A nanobody against a mycobacterial ANTAR domain protein

The starting design is a nanobody that sits against a mostly helical surface of an ANTAR domain-containing protein from Mycobacteriaceae. Structures and binding outcomes here all come from computation, not measurement.

Target: MFHRSAGGRMRAEGVPPLDGRRALDLAEGILIGLRRCSVQQAFDELVTVARRHKVTVLAVASALVELATDAPAVPGHGLEVRAAVQVEWGQLLRSGGVPRLAAG

Starting nanobody: QVQLVESGGGLVQAGGSLRLSCAASGFDEDDDYTAWYRQAPGKEREWVAAIIGPINYTKYADSVKGRFTISRDNAKNTVYLQMNSLKPEDTAVYYCYVDDPEPYWGQGTQVTVSA

A model of the two together, with the target as the first chain:
Amino acid sequence: MFHRSAGGRMRAEGVPPLDGRRALDLAEGILIGLRRCSVQQAFDELVTVARRHKVTVLAVASALVELATDAPAVPGHGLEVRAAVQVEWGQLLRSGGVPRLAAG
Amino acid sequence: QVQLVESGGGLVQAGGSLRLSCAASGFDEDDDYTAWYRQAPGKEREWVAAIIGPINYTKYADSVKGRFTISRDNAKNTVYLQMNSLKPEDTAVYYCYVDDPEPYWGQGTQVTVSA
Repeated sequence: MFHRSAGGRMRAEGVPPLDGRRALDLAEGILIGLRRCSVQQAFDELVTVARRHKVTVLAVASALVELATDAPAVPGHGLEVRAAVQVEWGQLLRSGGVPRLAAG
Repeated sequence: QVQLVESGGGLVQAGGSLRLSCAASGFDEDDDYTAWYRQAPGKEREWVAAIIGPINYTKYADSVKGRFTISRDNAKNTVYLQMNSLKPEDTAVYYCYVDDPEPYWGQGTQVTVSA
């Protein structure tokens, strides 16, 4: 990876590149935390969103992780996938999950 | 067009094993989603297992976790479902599914598990 050090690419050496397995596990974890759902439900949501937007599950997972962590764009990510992730999960991420209601 | 052919079904006693195959033609090999579903008589089709193409990322329904293994042979463009410790409740028609970018279903293969 080519993102190393402040004078070079130290960030890439200290932070390994996001691989496909890690991206999928992290994306599921993000959804579990925000929705309090099962692992299977989180994975199902990734698949559903990918299908709805005609993009791959891996691309959706990677883009969700980037959005949730405010990470730099990964080479190869298109604007289409990033827009899809914003549409689907942008509001959920901004709200931080379940708000408390005072009455009820 | 994508065509999917399932095979490997049959009759087996409880505790036994079967291996299902899904041979595919006409697909792109990158980043595809392949899954197995099953449908028992009088029930809705339910998801069983999935694999994300070249990275070999797998997921399983809770009812089959630890007993079933999904795998892919890229050279043969074939996805397998190894089913171990079979139970009568696994009796169903098993369907191969691919979504890339349109959904395709196989014809189904019958699995019958006797007590």

Residues are numbered sequentially along each chain, not by an antibody scheme. The binder's Tyr33, Trp47, Ala50 and Lys59 gather around the target's Phe43. Its CDR2 loop also reaches a helix bearing target Arg21, Leu24, Asp25 and Glu28, while CDR3 meets target Arg51. Swaps are always in the binder, and each variant is built on and compared with the best design so far.

Tyr33, in CDR1, rests against the target's Phe43 and Val47. In what direction, if any, would Y33W move binding?

Prediction: Sharply downward. The variant cannot be placed reliably on the target, so there are no contacts to interpret. Tryptophan's larger ring system may simply not fit.

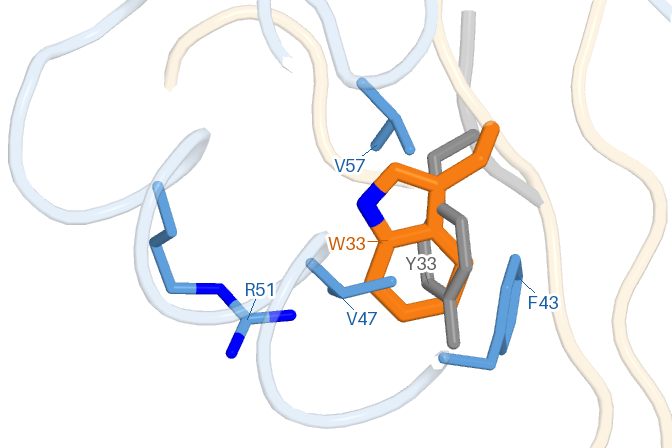
Y33W laid onto the earlier pose near target Phe43, Val47, Arg51 and Val57, with the old side chain gray, the new one orange and target residues blue. Only one of the repeated predictions is pictured each time, with dashes for its possible hydrogen bonds; the description keeps to bonds found in a majority of the models.

Asp99, in CDR3, lies against target Arg51 and forms a salt bridge with it. Does D99L hurt or help?

Prediction: It helps, and is carried forward. Leu99 contacts the target's Ala50 and Arg51, and binder Pro101 gains target Lys54. The salt bridge goes, as do binder Tyr97's hydrogen bond to Arg51 and binder Ala50's packing with Phe43. Covering the target's alanine and the arginine's hydrocarbon stem apparently outweighs those losses.

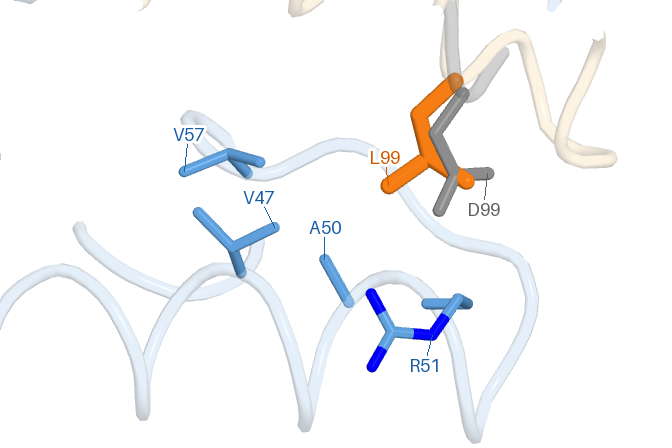
D99L near target Val47, Ala50, Arg51 and Val57, with the old binder laid onto the new pose.

In CDR2, binder Ala50 only grazes target Phe43. Tyr57 lies against target Arg21, Leu24, Asp25 and Phe43 and hydrogen-bonds to Asp25 and Glu28. How does A50M+Y57H rate?

Prediction: Very harmful, most likely. Met50 reaches Phe43, but His57 keeps only Leu24, and the binder repositions. Histidine may be too short to replace tyrosine's hydrogen bonds, though the swaps cannot be judged separately.

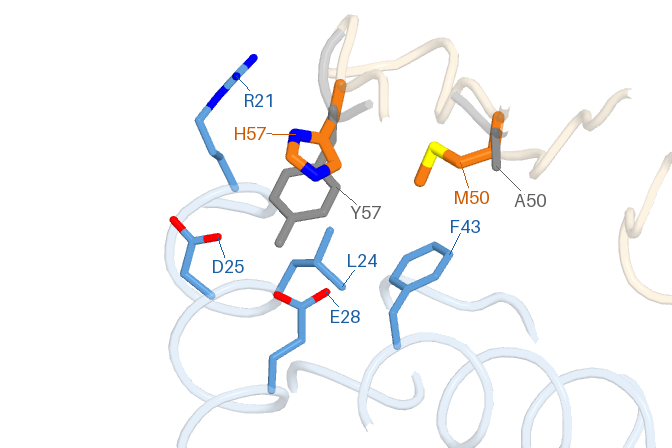
A50M+Y57H near target Arg21, Leu24, Asp25, Glu28 and Phe43.

Tyr33 now touches target Phe43, Val47 and Val57. Is Y33L a gain, a loss or a wash?

Prediction: A loss. Leu33 holds Phe43 and Val57 but misses Val47, and binder Ala50 replaces Ile52 against Phe43. Leucine suits a nonpolar patch but probably covers too little of this one.

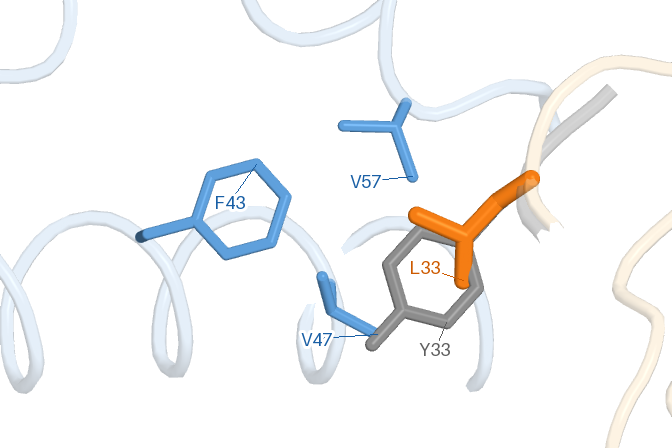
Y33L near target Phe43, Val47 and Val57.

Ile55, in CDR2, sits against target Gly20 and makes a backbone hydrogen bond with Arg21. Which way, if at all, would I55E move binding?

Prediction: Downward. Glu55 finds no lasting partner, the binder moves, and neighboring Asn56 also loses its backbone bond to Arg21. Despite the nearby arginine, this spot seems to favor nonpolar contact over negative charge.

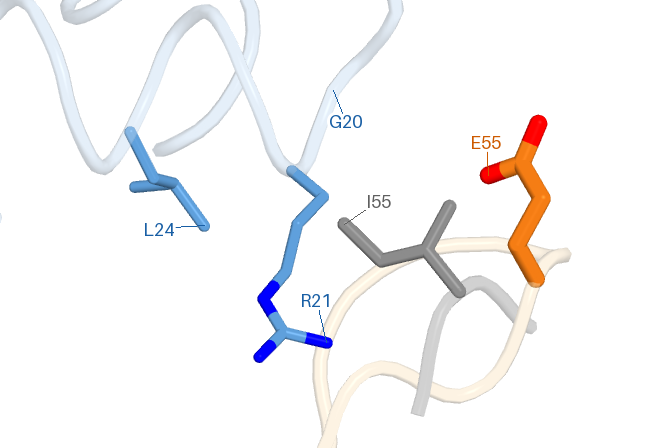
I55E near target Gly20, Arg21 and Leu24.

Tyr57 hydrogen-bonds to target Asp25 and Glu28, and CDR3's Pro101 leans on target Lys54. Does Y57D+P101E hurt or help?

Prediction: It hurts badly. Asp57 forms a salt bridge with Arg21 but keeps none of tyrosine's other contacts, Glu101 only brushes Lys54, and the binder settles differently. An acid near Asp25 and Glu28 is plausibly unwelcome, but either swap could contribute.

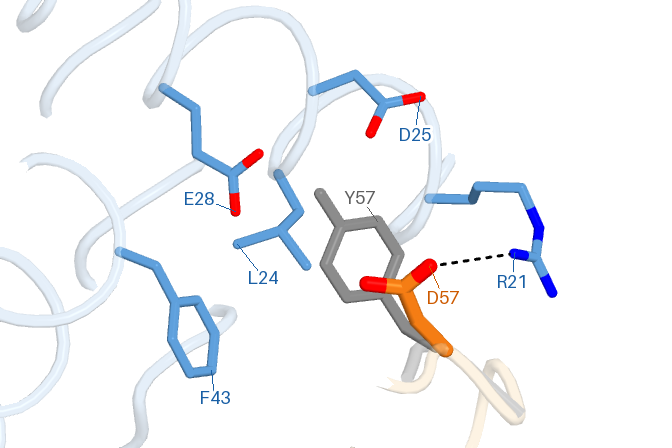
Y57D near target Arg21, Leu24, Asp25, Glu28 and Phe43.

Tyr33 spans target Phe43, Val47 and Val57. How does Y33I rate?

Prediction: Strongly harmful, most likely. Ile33 retains only Val57. The binder shifts, gaining framework hydrogen bonds to target Asp44 and Gln40 but losing its CDR2 backbone bonds to Arg21. Isoleucine branches close to the backbone and probably cannot stretch across the patch as leucine partly does.

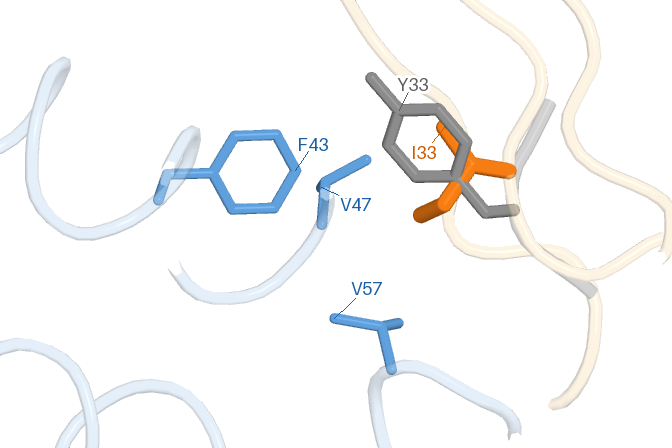
Y33I near target Phe43, Val47 and Val57.

Binder Ala50 is only just in touch with target Phe43. Is A50I a gain, a loss or a wash?

Prediction: A loss. Ile50 meets Phe43, but binder Ile52 loses that contact and Tyr57 loses its hydrogen bond to target Glu28. The added bulk seems to displace useful neighbors.

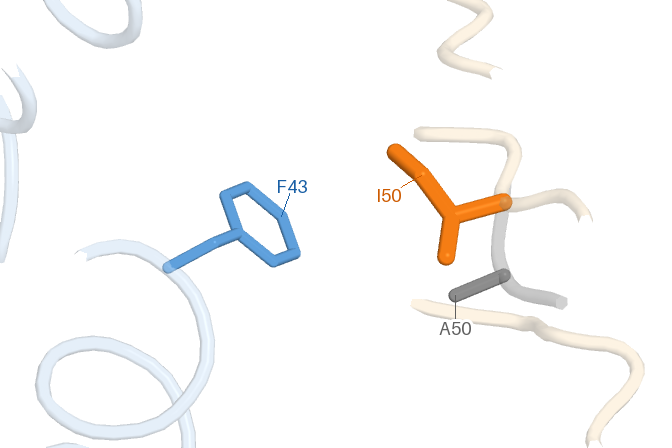
A50I beside target Phe43.

Glu29, in CDR1, has no regular target partner, while Tyr57 links the target's Arg21 helix with Phe43. In what direction, if any, would E29G+Y57N move binding?

Prediction: Steeply downward. Gly29 likewise stays unengaged, Asn57 keeps only Leu24, and the binder moves. The lost tyrosine contacts are the likelier cause, although this pair cannot establish that.

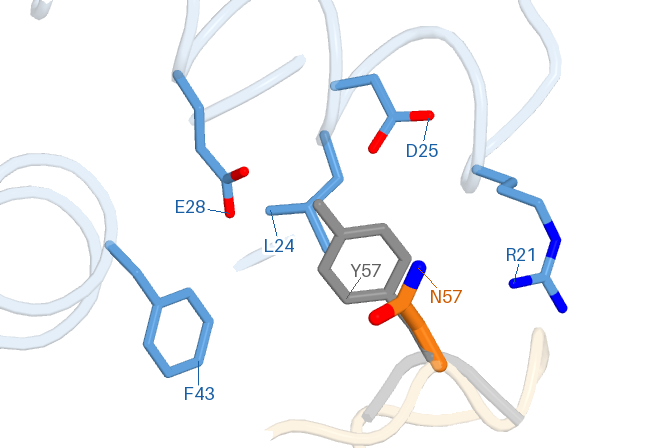
Y57N near target Arg21, Leu24, Asp25, Glu28 and Phe43.

Asp30, in CDR1, makes no persistent contact with the target. Does D30T hurt or help?

Prediction: Neither, so it is not kept. Thr30 is also unattached, which probably explains the indifference, even though the binder shifts and its Ile52 leaves target Phe43.

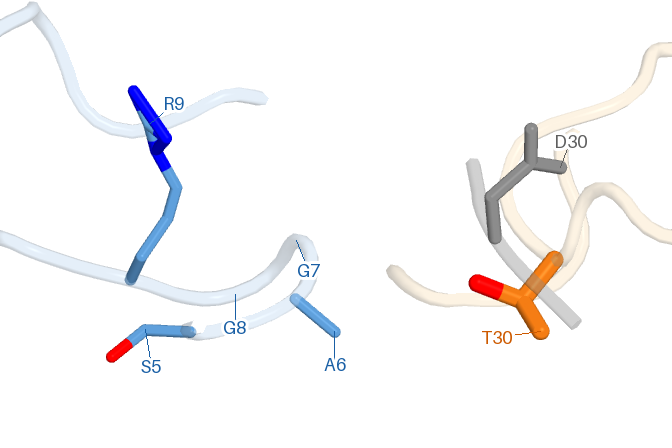
D30T near target Ser5, Ala6, Gly7, Gly8 and Arg9.

Asp31, in CDR1, now skims target Arg11, and CDR2's Ile52 nestles among target Leu24, Phe43 and Val57. How does D31P+I52M rate?

Prediction: Very harmful, most likely. Pro31 has no stable contact and Met52 keeps isoleucine's partners, but the binder moves, losing its backbone bonds to Arg21 and Tyr57's bond to Glu28. Proline could distort CDR1, or methionine could push CDR2 out of place; neither is tested alone.

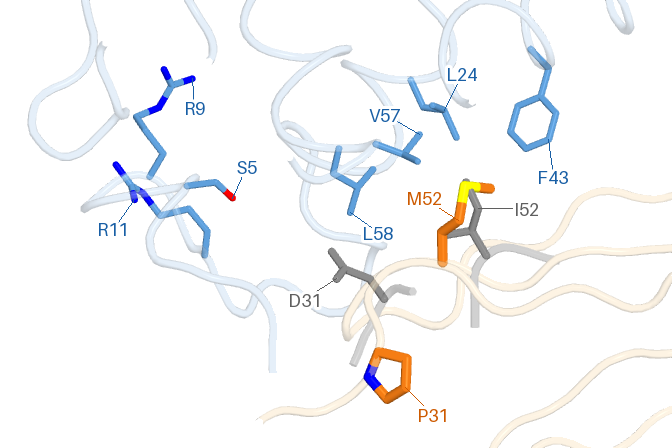
D31P+I52M near target Arg11, Leu24, Phe43, Val57 and Leu58.

Asp28, in CDR1, has no consistent hold on the target. Is D28H a gain, a loss or a wash?

Prediction: A wash, and it is not kept. His28 remains outside the interface, where its chemistry presumably matters little. The binder adjusts, bringing its Asp32 against target Val57.

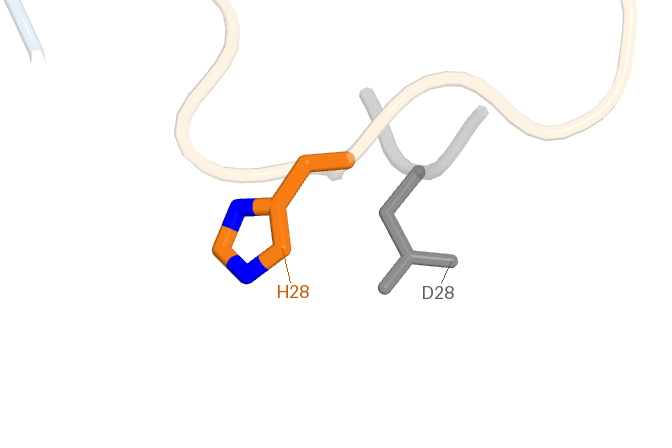
D28H with the old binder laid onto the new pose and no target residue close enough to draw.

Ile52 contacts target Leu24, Phe43 and Val57, and Asn56, also in CDR2, has a backbone hydrogen bond with Arg21. Which way, if at all, would I52V+N56D move binding?

Prediction: Upward, and both swaps join D99L in the best design so far. Val52 keeps Phe43 and Val57, while Asp56 gives up the bond and only grazes Arg21. Binder Ala50 regains Phe43, and Ile55 now lies against Arg21. Valine may let the loop seat more snugly, and aspartate may suit the nearby positive charge, but neither can be credited alone.

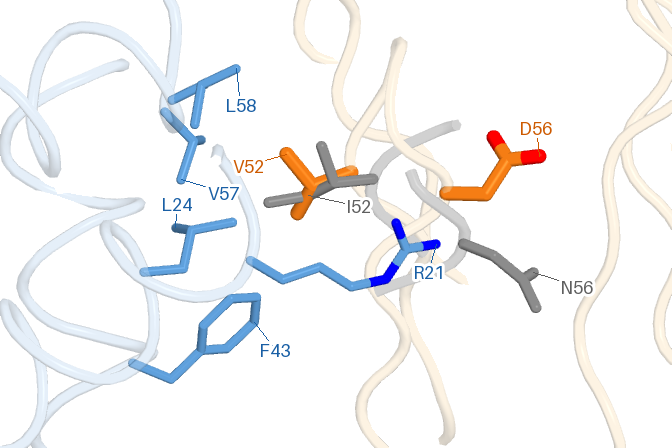
I52V+N56D near target Arg21, Leu24, Phe43, Val57 and Leu58.

Glu102, in CDR3, rests against target Lys54 and forms a salt bridge with it. Does E102D hurt or help?

Prediction: Neither, and glutamate stays. The shorter Asp102 loses the packing but preserves the salt bridge, suggesting that side-chain length matters little here.

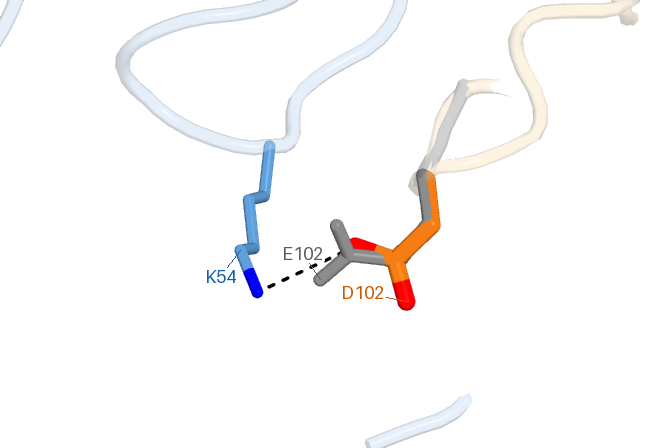
E102D beside target Lys54.

Tyr57 lies against target Arg21, Leu24 and Phe43 and hydrogen-bonds to Asp25 and Glu28. How does Y57N rate on its own?

Prediction: Strongly harmful, most likely. Asn57 touches only Leu24. With no accompanying swap, the drop belongs to this position. Asparagine can form hydrogen bonds, but apparently lacks the reach and broad surface needed here.

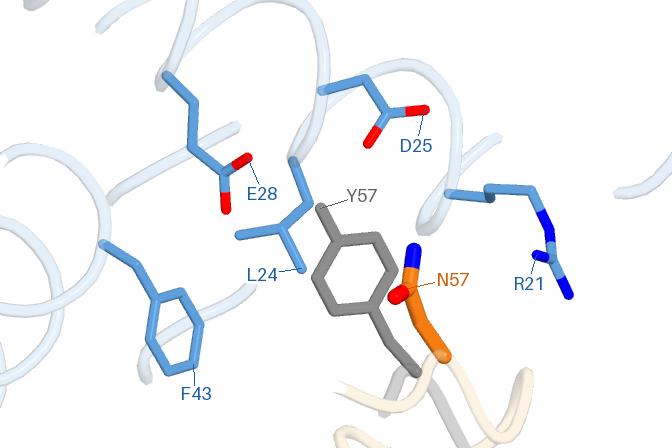
Y57N near target Arg21, Leu24, Asp25, Glu28 and Phe43.

Pro103, in CDR3, makes glancing contact with target Arg51. Is P103E a gain, a loss or a wash?

Prediction: A wash, so proline stays. Glu103 lies against Arg51 and adds a salt bridge, with no clear benefit. The cost of shedding water from both charges may cancel their attraction.

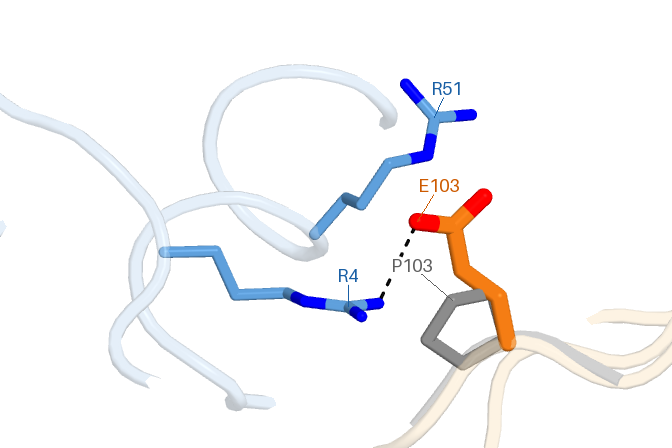
P103E near target Arg4 and Arg51, with the old binder laid onto the new pose.

Tyr33 covers target Phe43, Val47 and Val57, while Ile55 contacts target Gly20 and Arg21. In what direction, if any, would Y33V+I55V move binding?

Prediction: Far downward. Val33 reaches only Val57, and Val55 keeps Arg21 and its backbone bond but loses Gly20. The binder shifts, and its Tyr57 leaves Phe43. The pattern at position 33 resembles that of Y33I, though both swaps remove nonpolar surface and may share the blame.

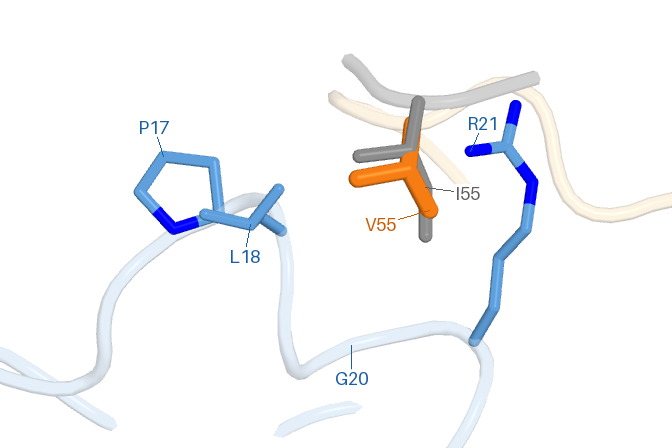
I55V near target Pro17, Leu18, Gly20 and Arg21, with the old binder laid onto the new pose.

Tyr33 bridges target Phe43, Val47 and Val57, and Pro103 just reaches target Arg51. Does Y33V+P103E hurt or help?

Prediction: It hurts badly. Glu103 again pairs with Arg51, but Val33 holds only Val57. Binder Tyr57 loses Glu28 and Phe43, and Ile55 loses its backbone bond to Arg21. Since P103E alone is neutral, the undersized valine is the probable cause.

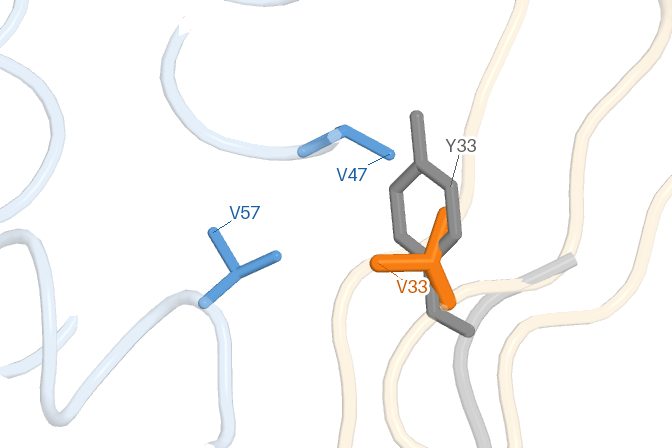
Y33V near target Val47 and Val57, with the old binder laid onto the new pose.

The best design overall carries D99L+I52V+N56D. It has a confidently modelled interface and is predicted to bind far better than the starting design.

Final nanobody: QVQLVESGGGLVQAGGSLRLSCAASGFDEDDDYTAWYRQAPGKEREWVAAIVGPIDYTKYADSVKGRFTISRDNAKNTVYLQMNSLKPEDTAVYYCYVLDPEPYWGQGTQVTVSA

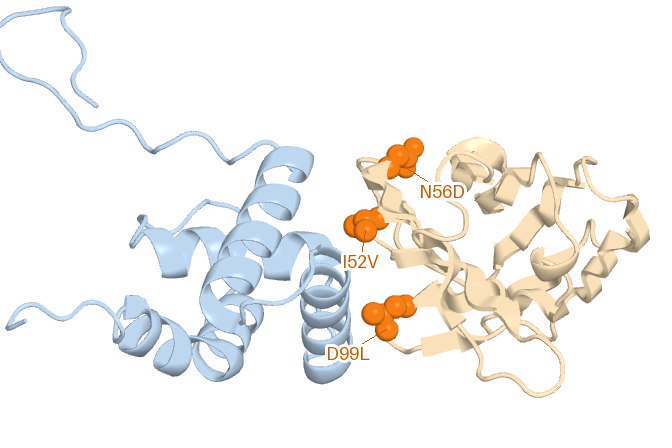
The whole final complex, with the target pale blue, the binder pale orange and side chains that differ from the start as orange spheres.

Against this target, the predictions favor tyrosine at binder positions 33 and 57. Tyr33 covers the nonpolar patch of Phe43, Val47 and Val57, where both tryptophan and smaller aliphatic residues fare worse. Tyr57 combines ring contact with hydrogen bonds to Asp25 and Glu28, and every variant with a shorter residue there falls far behind.

Around target Phe43, they favor a small alanine at binder position 50 and valine at 52, the latter tested only together with Asp56. Binder Trp47 and Lys59, which pairs with target Glu28, also line this region but are never varied. Nonpolar side chains are preferred at 55, beside target Gly20 and Arg21, and at 99, beside Arg51. Either acid serves at 102, opposite target Lys54.

The predictions argue against crowding Phe43, replacing either central tyrosine, or trading nonpolar contact for charge. An extra salt bridge from position 103 and swaps at the unengaged positions 28 and 30 bring no expected gain.